# Nanobody design against the UPF0102 protein JSR17_00070

The starting design was a 116-residue nanobody (VHH) modelled against a helical face of the UPF0102 protein JSR17_00070 from Pseudomonadota. All structures and binding effects here are computed predictions, not experimental measurements.

Target sequence: MFKEPPFSPKPTHLEGKKQSPTQSKGHFAETLALEYLQKNGLKYITRQFSCKMGEIDLIMQDINEVVFVEVRSLTNPQYGEPFETITYGKQRKILRTARYFLHCYPWTNEYSARIDVVSISGNQLNPKITWIPNAFGVE

Starting nanobody: EVQLVESGGGLVQAGGSLRLSCAASGSISSADFIGWYRQAPGKQRVVVASIRSNGSLRYSNSVKGRFTISRDNAKNTVYLQMNSLKPEDTAVYYCWLFEIDADDYWGQGTQVTVSS

The predicted pose of the binder on its target:
């Protein structure tokens, strides 16, 4: 149960600057991940939550969990490789940004939290989506 | 690097009180958050209470009205006054300090056991 939609976190300033080709590809992958997760029952909270230390691509709700989602777009979709392991440094940034979110928004006190990874491979006509729930620990 | 040392845990009867202390090896006045988490057996570590850099306080719903977090910046110490304790409060309590430009710091924990 989600008591109220959160007020948007302090957003990264995206206006006034057109997306680069790389950012446009990431936005496409993020949109696919969002739609996929919604089809699987997760509810949208916010996207591109950022602070000084990092950014969380998507934040979703699964029943009584806040789900922080890292979306990855693989650079060689023709090979269909398993997604690359996220580095310890990247994992640490995601975890710290997630804790920051949880402490900025007190409504989350009643929820547990987890981190999921969604990898998008293939091309825009034939995307393959791989969803890894609880991909690494929140602790 | 900041080291955090908790004290004040122990065994207490339901309805009783305990006061936890967390001594920091460095200044706590610049922390973005400082506070307490707890971990019950077989459960994930969850927030209990915290103090934001602007002084605002946060309490989980399960402890609101019973627990009070405070700090003494001169002593680099944060406190958790726990009143009206319940068996559900049994857990290891961890002090936590968060700095946006550095890292998270955790104490080793202090056990609180509330007997019925």
């Amino acid at each position: 149960m989600f008591k109220e939609p959160p007020f948007s976190p302090k957003p990264t300033h995206l206006e006034g600057k057109k997306q680069s080709p790389t950012q446009s590809k990431g936005h496409f992958a993020e949109t696919l991940a969002l739609e996929y997760l919604q089809k699987n029952g997760l509810k949208y909270i916010t996207r591109q939550f950022s602070c000084k230390m990092g950014e969380i691509d998507l934040i979703m709700q699964d029943i009584n969990e806040v789900v922080f989602v890292e979306v990855r777009s693989l650079t060689n979709p023709q090979y269909g490789e398993p997604f690359e392991t996220i580095t310890y440094g990247k994992q640490r940034k995601i975890l710290r940004t997630a804790r920051y979110f949880l402490h900025c928004y007190p409504w989350t006190n009643e929820y547990s939290a987890r981190i999921d990874v969604v990898s998008i491979s293939g091309n825009q006509l034939n995307p393959k989506i791989t969803w890894i729930p609880n991909a690494f620990g929140v602790e | 690097e900041v080291q955090l040392v908790e004290s004040g845990g122990g065994l207490v009867q339901a309805g009783g009180s305990l006061r936890l202390s967390c001594a920091a090896s460095g200044s706590i006045s610049s922390a973005d958050f400082i506070g307490w988490y707890r971990q019950a057996p077989g459960k994930q570590r969850v927030v209990v209470a915290s103090i934001r850099s602007n002084g605002s306080l946060r309490y989980s719903n399960s402890v609101k009205g019973r627990f009070t977090i405070s700090r003494d910046n001169a002593k680099n110490t944060v406190y958790l006054q726990m009143n009206s304790l319940k068996p559900e409060d049994t857990a290891v309590y961890y002090c936590w300090l968060f700095e946006i430009d550095a890292d998270d710091y955790w104490g080793q924990g202090t056990q609180v056991t509330v007997s019925s």

Numbering is sequential along each chain, not by an antibody scheme. The binder's CDR3 lay against the target's helical R92, R96, R99, Y100 and H103 and its loop residues K52 and M53, offering acidic side chains to the basic ones and hydrophobic side chains to the rest. CDR1 packed on target Y100 and H103, while CDR2 and the framework touched the stretch from L102 to E110.

Each step made replacements in the template, the best design up to that point, and was compared with it.

## Step 1: Y59F, W96L and D104S

Binder Y59 only grazed target N109, W96 packed on target H103, and D104 formed salt bridges with target R96 and R99. The variant came out behind in the prediction and could not be placed with confidence. Losing a charge or a large ring may have hurt, but the replacements could not be judged separately.

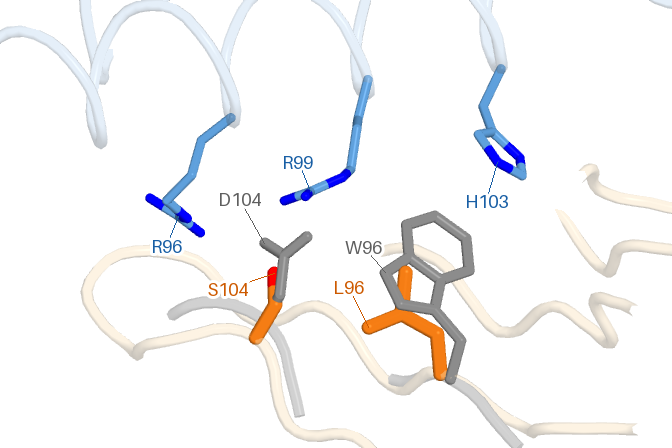
W96L and D104S near target R96, R99 and H103, laid onto the template's pose, with old side chains gray, new ones orange and target residues blue. These views use one predicted model apiece and draw its polar contacts as dashes; only those that persist from model to model count as bonds in the text.

## Step 2: F98Y

In CDR3, F98 packed on target M53, R96 and Y100. Tyrosine gave a poorer predicted binder with no reliable pose. Its hydroxyl may have lacked room or a polar partner among those side chains.

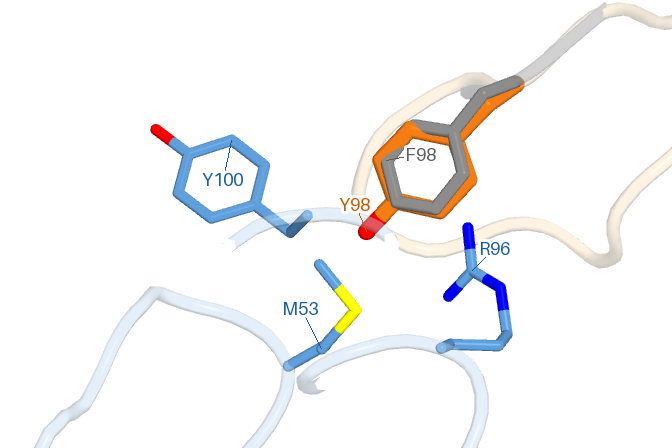
F98Y with target M53, R96 and Y100, laid onto the template's pose.

## Step 3: F33Y, Y59I and F98Y

Binder F33 rested on target Y100 and H103, Y59 brushed target N109, and F98 lay against target M53, R96 and Y100. The combination was inferior by the score, and its placement was uncertain. F98Y had already fared worse alone, so this said little about the other replacements.

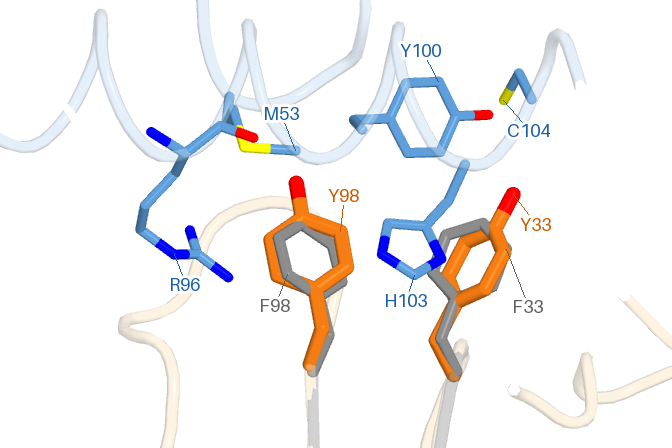
F33Y and F98Y with target M53, R96, Y100, H103 and C104, laid onto the template's pose.

## Step 4: F98W

Tryptophan replaced the phenylalanine that packed on target M53, R96 and Y100. The modelled interaction got weaker, and no dependable pose emerged. Both larger, more polar aromatics had now fallen behind, suggesting a site closely fitted to a plain phenyl ring.

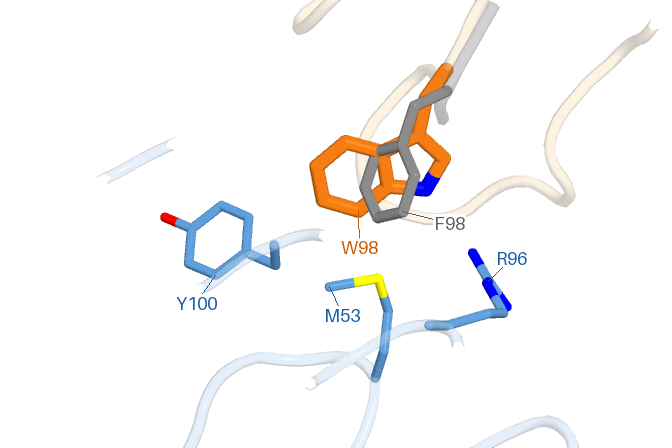
F98W beside target M53, R96 and Y100.

## Step 5: L57M, R58N and D101E

Binder L57 had no lasting contact. R58 hydrogen-bonded to the backbone of target L102 and packed on target N109, while D101 formed a salt bridge with target K52. This variant came out ahead in the prediction and became the template.

M57 still made no lasting contact, and N58 packed on target P106. E101 kept the salt bridge and also packed on target K52, plausibly through its extra methylene. In the framework, Q44 gained a hydrogen bond to the backbone of target A113, and N61 a backbone hydrogen bond with target E110. No single replacement could be credited.

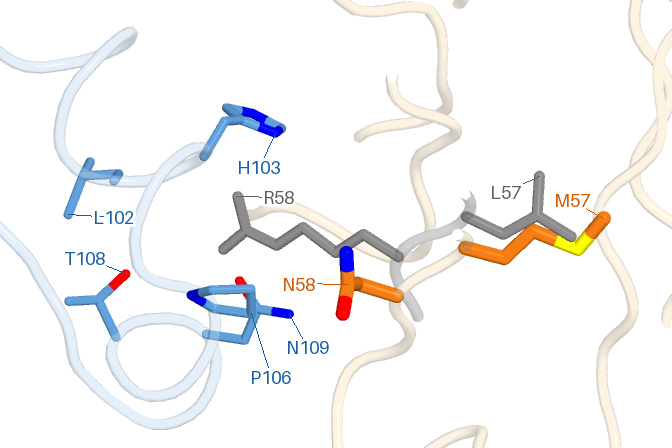
R58N and L57M with target L102, H103, P106, T108 and N109.

## Step 6: R52Y, D103N and D104G

Binder R52 made only glancing contact with target C104. D103 formed salt bridges with target R92 and R96, and D104 with target R96 and R99. The result was a far poorer predicted binder whose position was unresolved. Removing both carboxylates facing the arginines was a likely cause, although the tyrosine may have contributed.

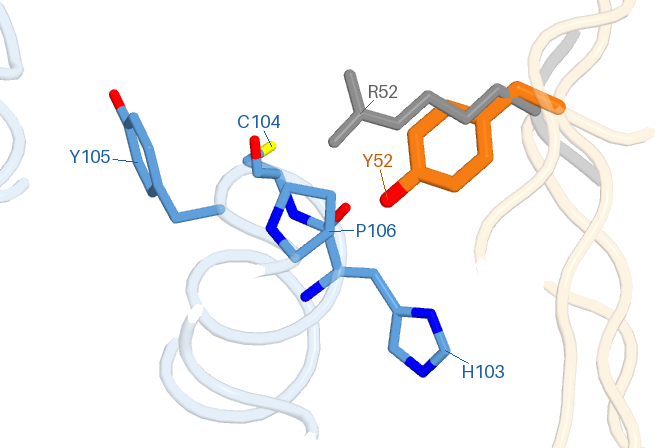
R52Y near target H103, C104, Y105 and P106, laid onto the template's pose.

## Step 7: R52H and I100V

Binder R52 skimmed target C104, and I100 packed on target Y100. The pair was superior by the score and was carried forward.

The pose shifted. H52 hydrogen-bonded to target Y100, while V100 packed on target C51, K52, M53, R96 and Y100 and made a backbone hydrogen bond with R96. Binder D32 gained a salt bridge to target K52, and F98 gained packing on target R99 and H103. Framework residues Y37 and Q44 lost their hold on target H103 and A113, respectively. The smaller side chains may have let the loops settle closer, though their separate effects were unknown.

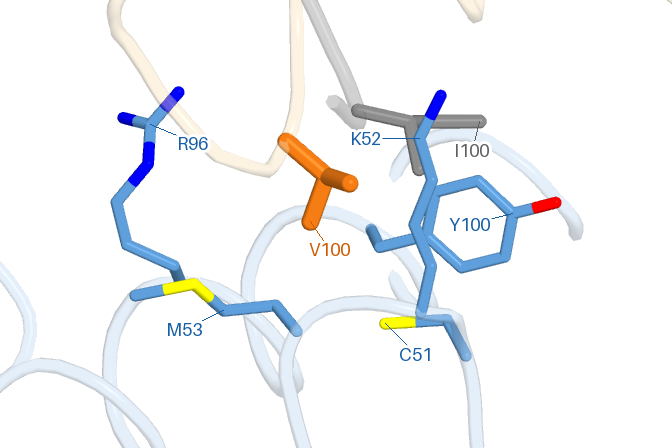
I100V among target C51, K52, M53, R96 and Y100.

## Step 8: D104S

In the shifted pose, binder D104 formed a salt bridge with target R96. With serine, the modelled interaction got much weaker and the nanobody had no convincing placement. A short, neutral side chain cannot balance arginine's charge, so this lone replacement pointed to the importance of the ion pair.

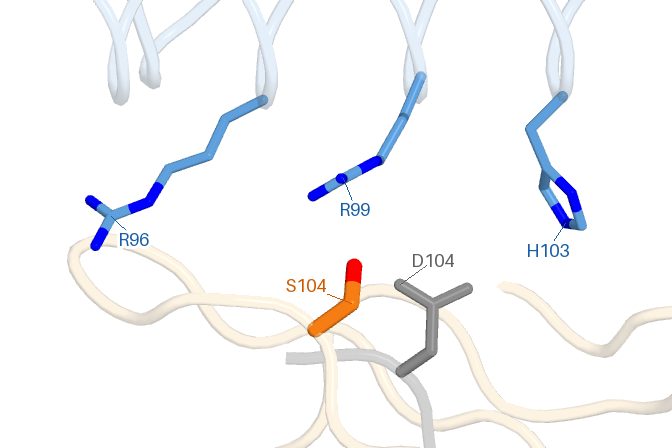
D104S near target R96, R99 and H103.

## Step 9: F33Q and F98Y

Binder F33 packed on target Y100, H103 and C104, and F98 on target R96, R99, Y100 and H103. The variant fell far behind in the prediction, without a trustworthy pose. Both replacements put polar groups into ring-packing positions, which probably disturbed the fit, but their shares could not be separated.

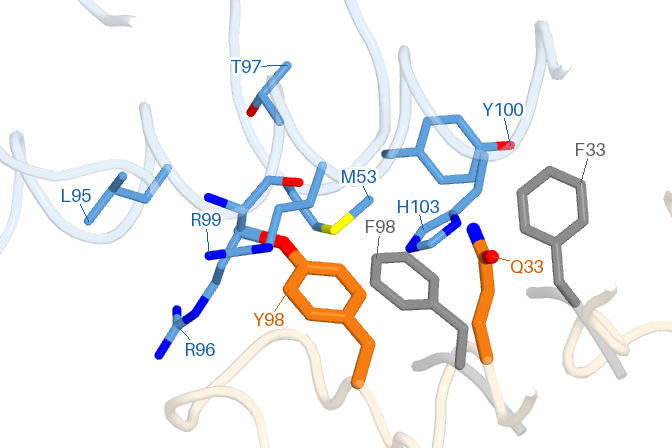
F98Y and F33Q with target M53, L95, R96, T97, R99, Y100 and H103.

## Step 10: D32T

In CDR1, D32 formed a salt bridge with target K52 and packed on target Y100. Threonine was far inferior by the score and left the binding mode uncertain. It is similar in size to aspartate but neutral and branched, so the lost charge pairing was the simplest explanation.

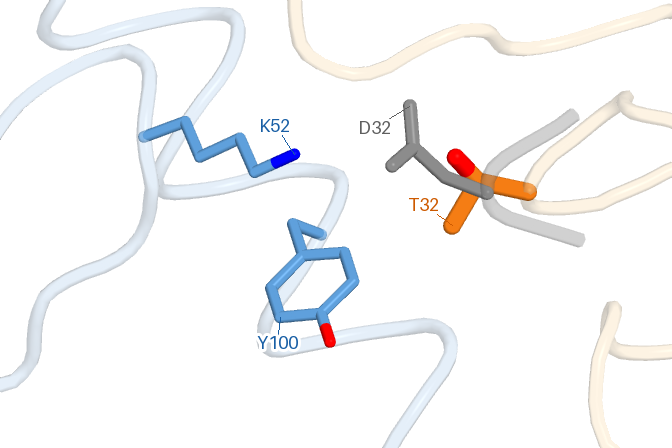
D32T beside target K52 and Y100.

## Step 11: F98L, A102L and D103Y

Binder F98 lay on target R96, R99, Y100 and H103, while A102 and D103 made backbone hydrogen bonds with target R92 and R96, respectively. Together the replacements gave a much poorer predicted binder that could not be positioned reliably. The missing ring, added bulk or lost negative charge could each have unsettled CDR3.

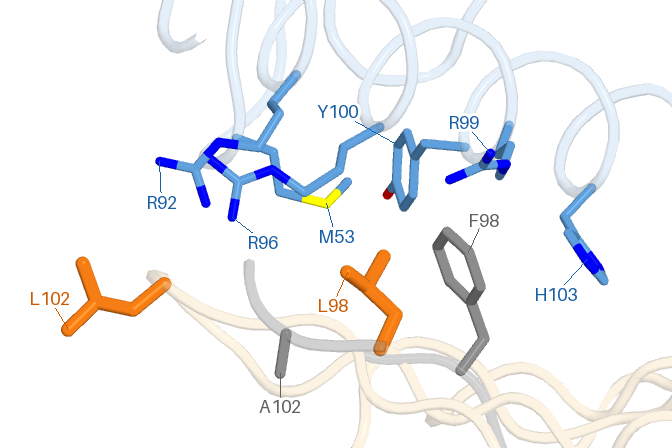
F98L and A102L with target M53, R92, R96, R99, Y100 and H103.

## Step 12: N58W

In CDR2, N58 packed on target P106. With tryptophan, the modelled interaction got much stronger, and this design became the template.

W58 kept the proline contact and also packed on F7, in a loop near the target's N-terminus. Binder F33 and S56 gained packing on that phenylalanine too. The broad indole ring probably bridged the two nonpolar residues, extending the hydrophobic interface in a way asparagine could not.

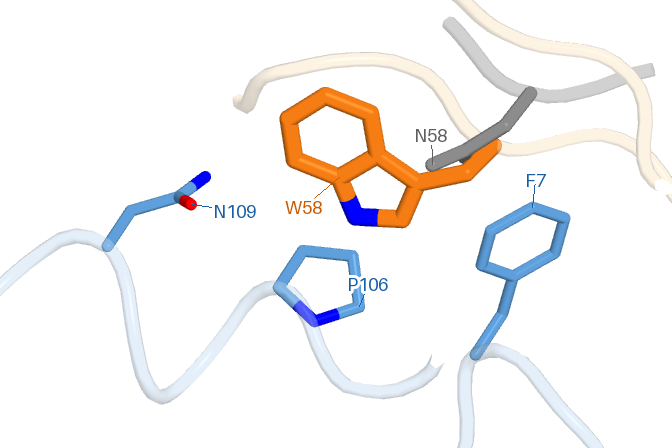
N58W with target F7, P106 and N109.

## Step 13: D32M

Methionine replaced the aspartate that paired with target K52 and rested on target Y100. The design came out far behind in the prediction, with no clear pose. Neither a small polar residue nor a long hydrophobic one had stood in for D32, supporting the inference that its charge mattered.

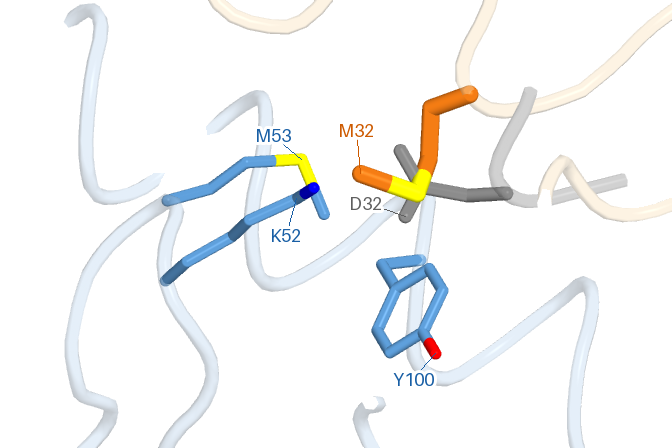
D32M near target K52, M53 and Y100.

## Step 14: D104W

Binder D104, the salt-bridge partner of target R96, became tryptophan. This was a far poorer predicted binder, and its placement was doubtful. Tryptophan can stack against arginine, but it fared badly here as serine had, consistent with a need for the carboxylate.

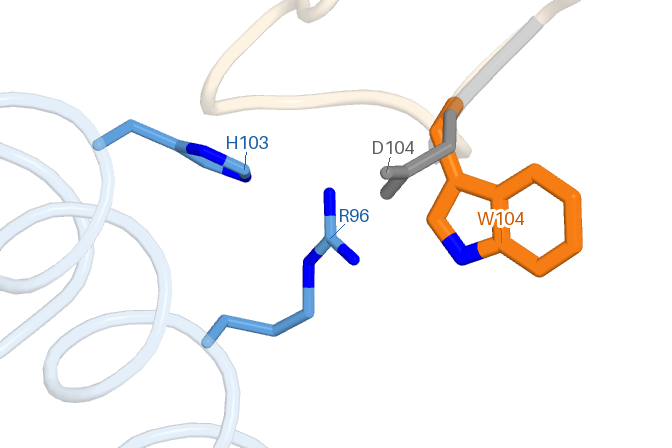
D104W near target R96 and H103, laid onto the template's pose.

## Step 15: F33L

Binder F33 now packed on target F7, Y100, H103 and C104. Leucine came out about level in the prediction, and the template kept phenylalanine. L33 retained the contacts with target F7, Y100 and H103 but not C104, suggesting that a sizeable hydrophobic side chain could do this job without being aromatic.

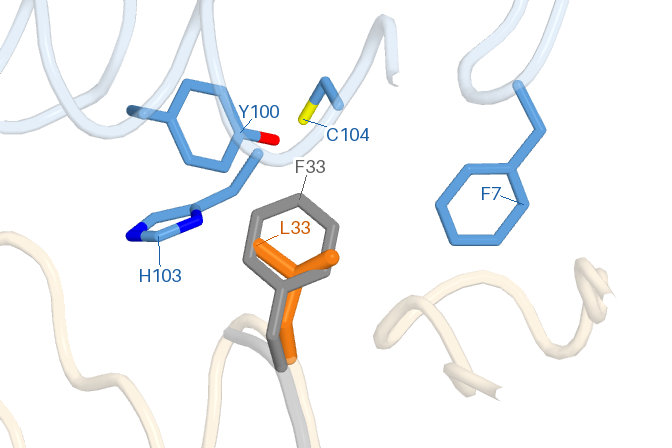
F33L among target F7, Y100, H103 and C104.

## Step 16: N54Y

In CDR2, N54 lightly touched target P6. The tyrosine variant was inferior by the score. Y54 found no consistent partner, and binder H52 lost its packing on target P6. The added ring may have disturbed the fit against the target's loop while offering nothing in return.

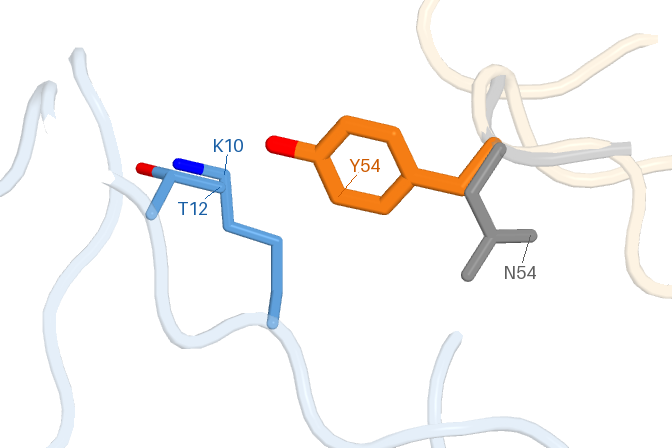
N54Y with target K10 and T12, with the template laid onto the variant's pose.

## Step 17: F33V, W58Y and A102Q

Binder F33 packed on target F7, Y100, H103 and C104, W58 lay on target F7 and P106, and A102 made a backbone hydrogen bond with target R92. The modelled interaction became much weaker.

V33 packed only on target H103 and Y58 only on target P106. Q102 merely brushed target R96, and binder H52 lost target P6. The smaller side chains at 33 and 58 appeared to release the target's N-terminal loop, though no replacement was isolated.

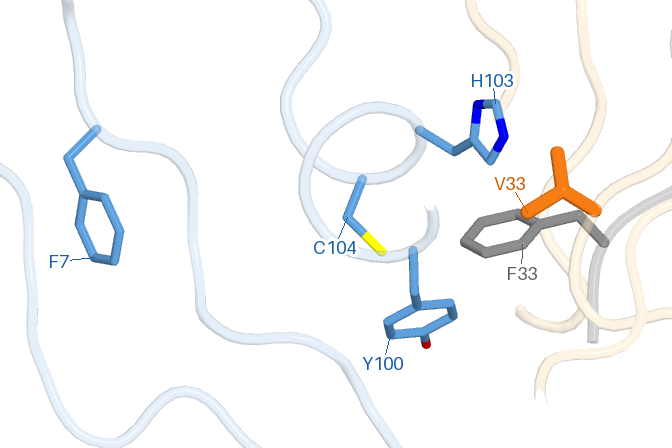
F33V with target F7, Y100, H103 and C104.

## Step 18: D32A, F33W and I51D

Binder D32 paired with target K52 and packed on target Y100, F33 sat among target F7, Y100, H103 and C104, and I51 grazed target F7. The variant was far inferior by the score and yielded no credible pose. Losing the charge at 32 might have been enough, but the larger ring or a new charge at a usually buried position could also have hurt.

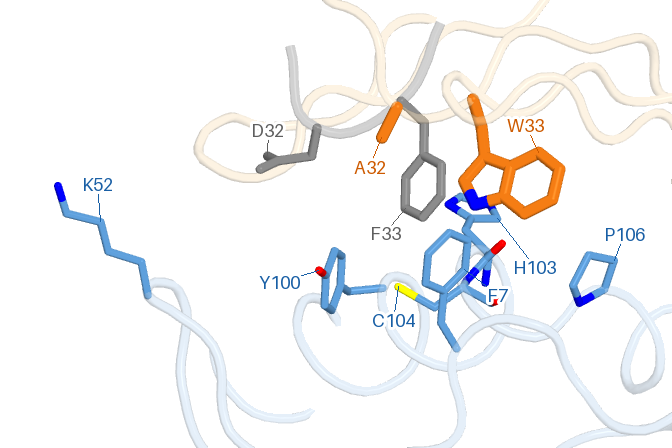
F33W and D32A with target F7, K52, Y100, H103, C104 and P106.

## The resulting design

The best design was the one from step 12, which differed from the start by R52H, L57M, R58W, I100V and D101E. It was a far better predicted binder than the starting nanobody, and its interface was modelled with confidence.

Final nanobody: EVQLVESGGGLVQAGGSLRLSCAASGSISSADFIGWYRQAPGKQRVVVASIHSNGSMWYSNSVKGRFTISRDNAKNTVYLQMNSLKPEDTAVYYCWLFEVEADDYWGQGTQVTVSS

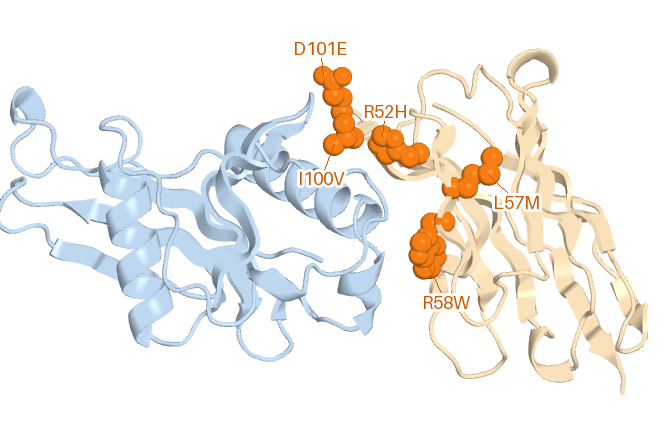
The whole final complex, with the target pale blue, the binder pale orange and side chains that differ from the start shown as orange spheres.

## What the target wants from a binder

The predictions favored a hydrophobic core on target Y100 and H103, flanked by acidic side chains. Binder position 98 did best with phenylalanine, position 33 accepted phenylalanine or leucine, and W96 added packing on target H103. Tryptophan at binder position 58, spanning target F7 and P106, gave the clearest gain from a single replacement. Aspartate was favored at binder position 32, facing target K52, and at 104, facing target R96.

Binder H52 hydrogen-bonded to target Y100, V100 nestled against target C51, K52, M53, R96 and Y100, and E101 packed on target K52 and M53, although each arrived alongside other replacements. CDR3 also held target R92 and R96 through backbone hydrogen bonds from binder E99, V100, A102 and D103.

The predictions argued against neutral residues at binder positions 32 and 104, tyrosine or tryptophan at 98, and tyrosine at 54. Less certainly, they also disfavored shrinking the side chains at 33 and 58 so far that they no longer reached target F7.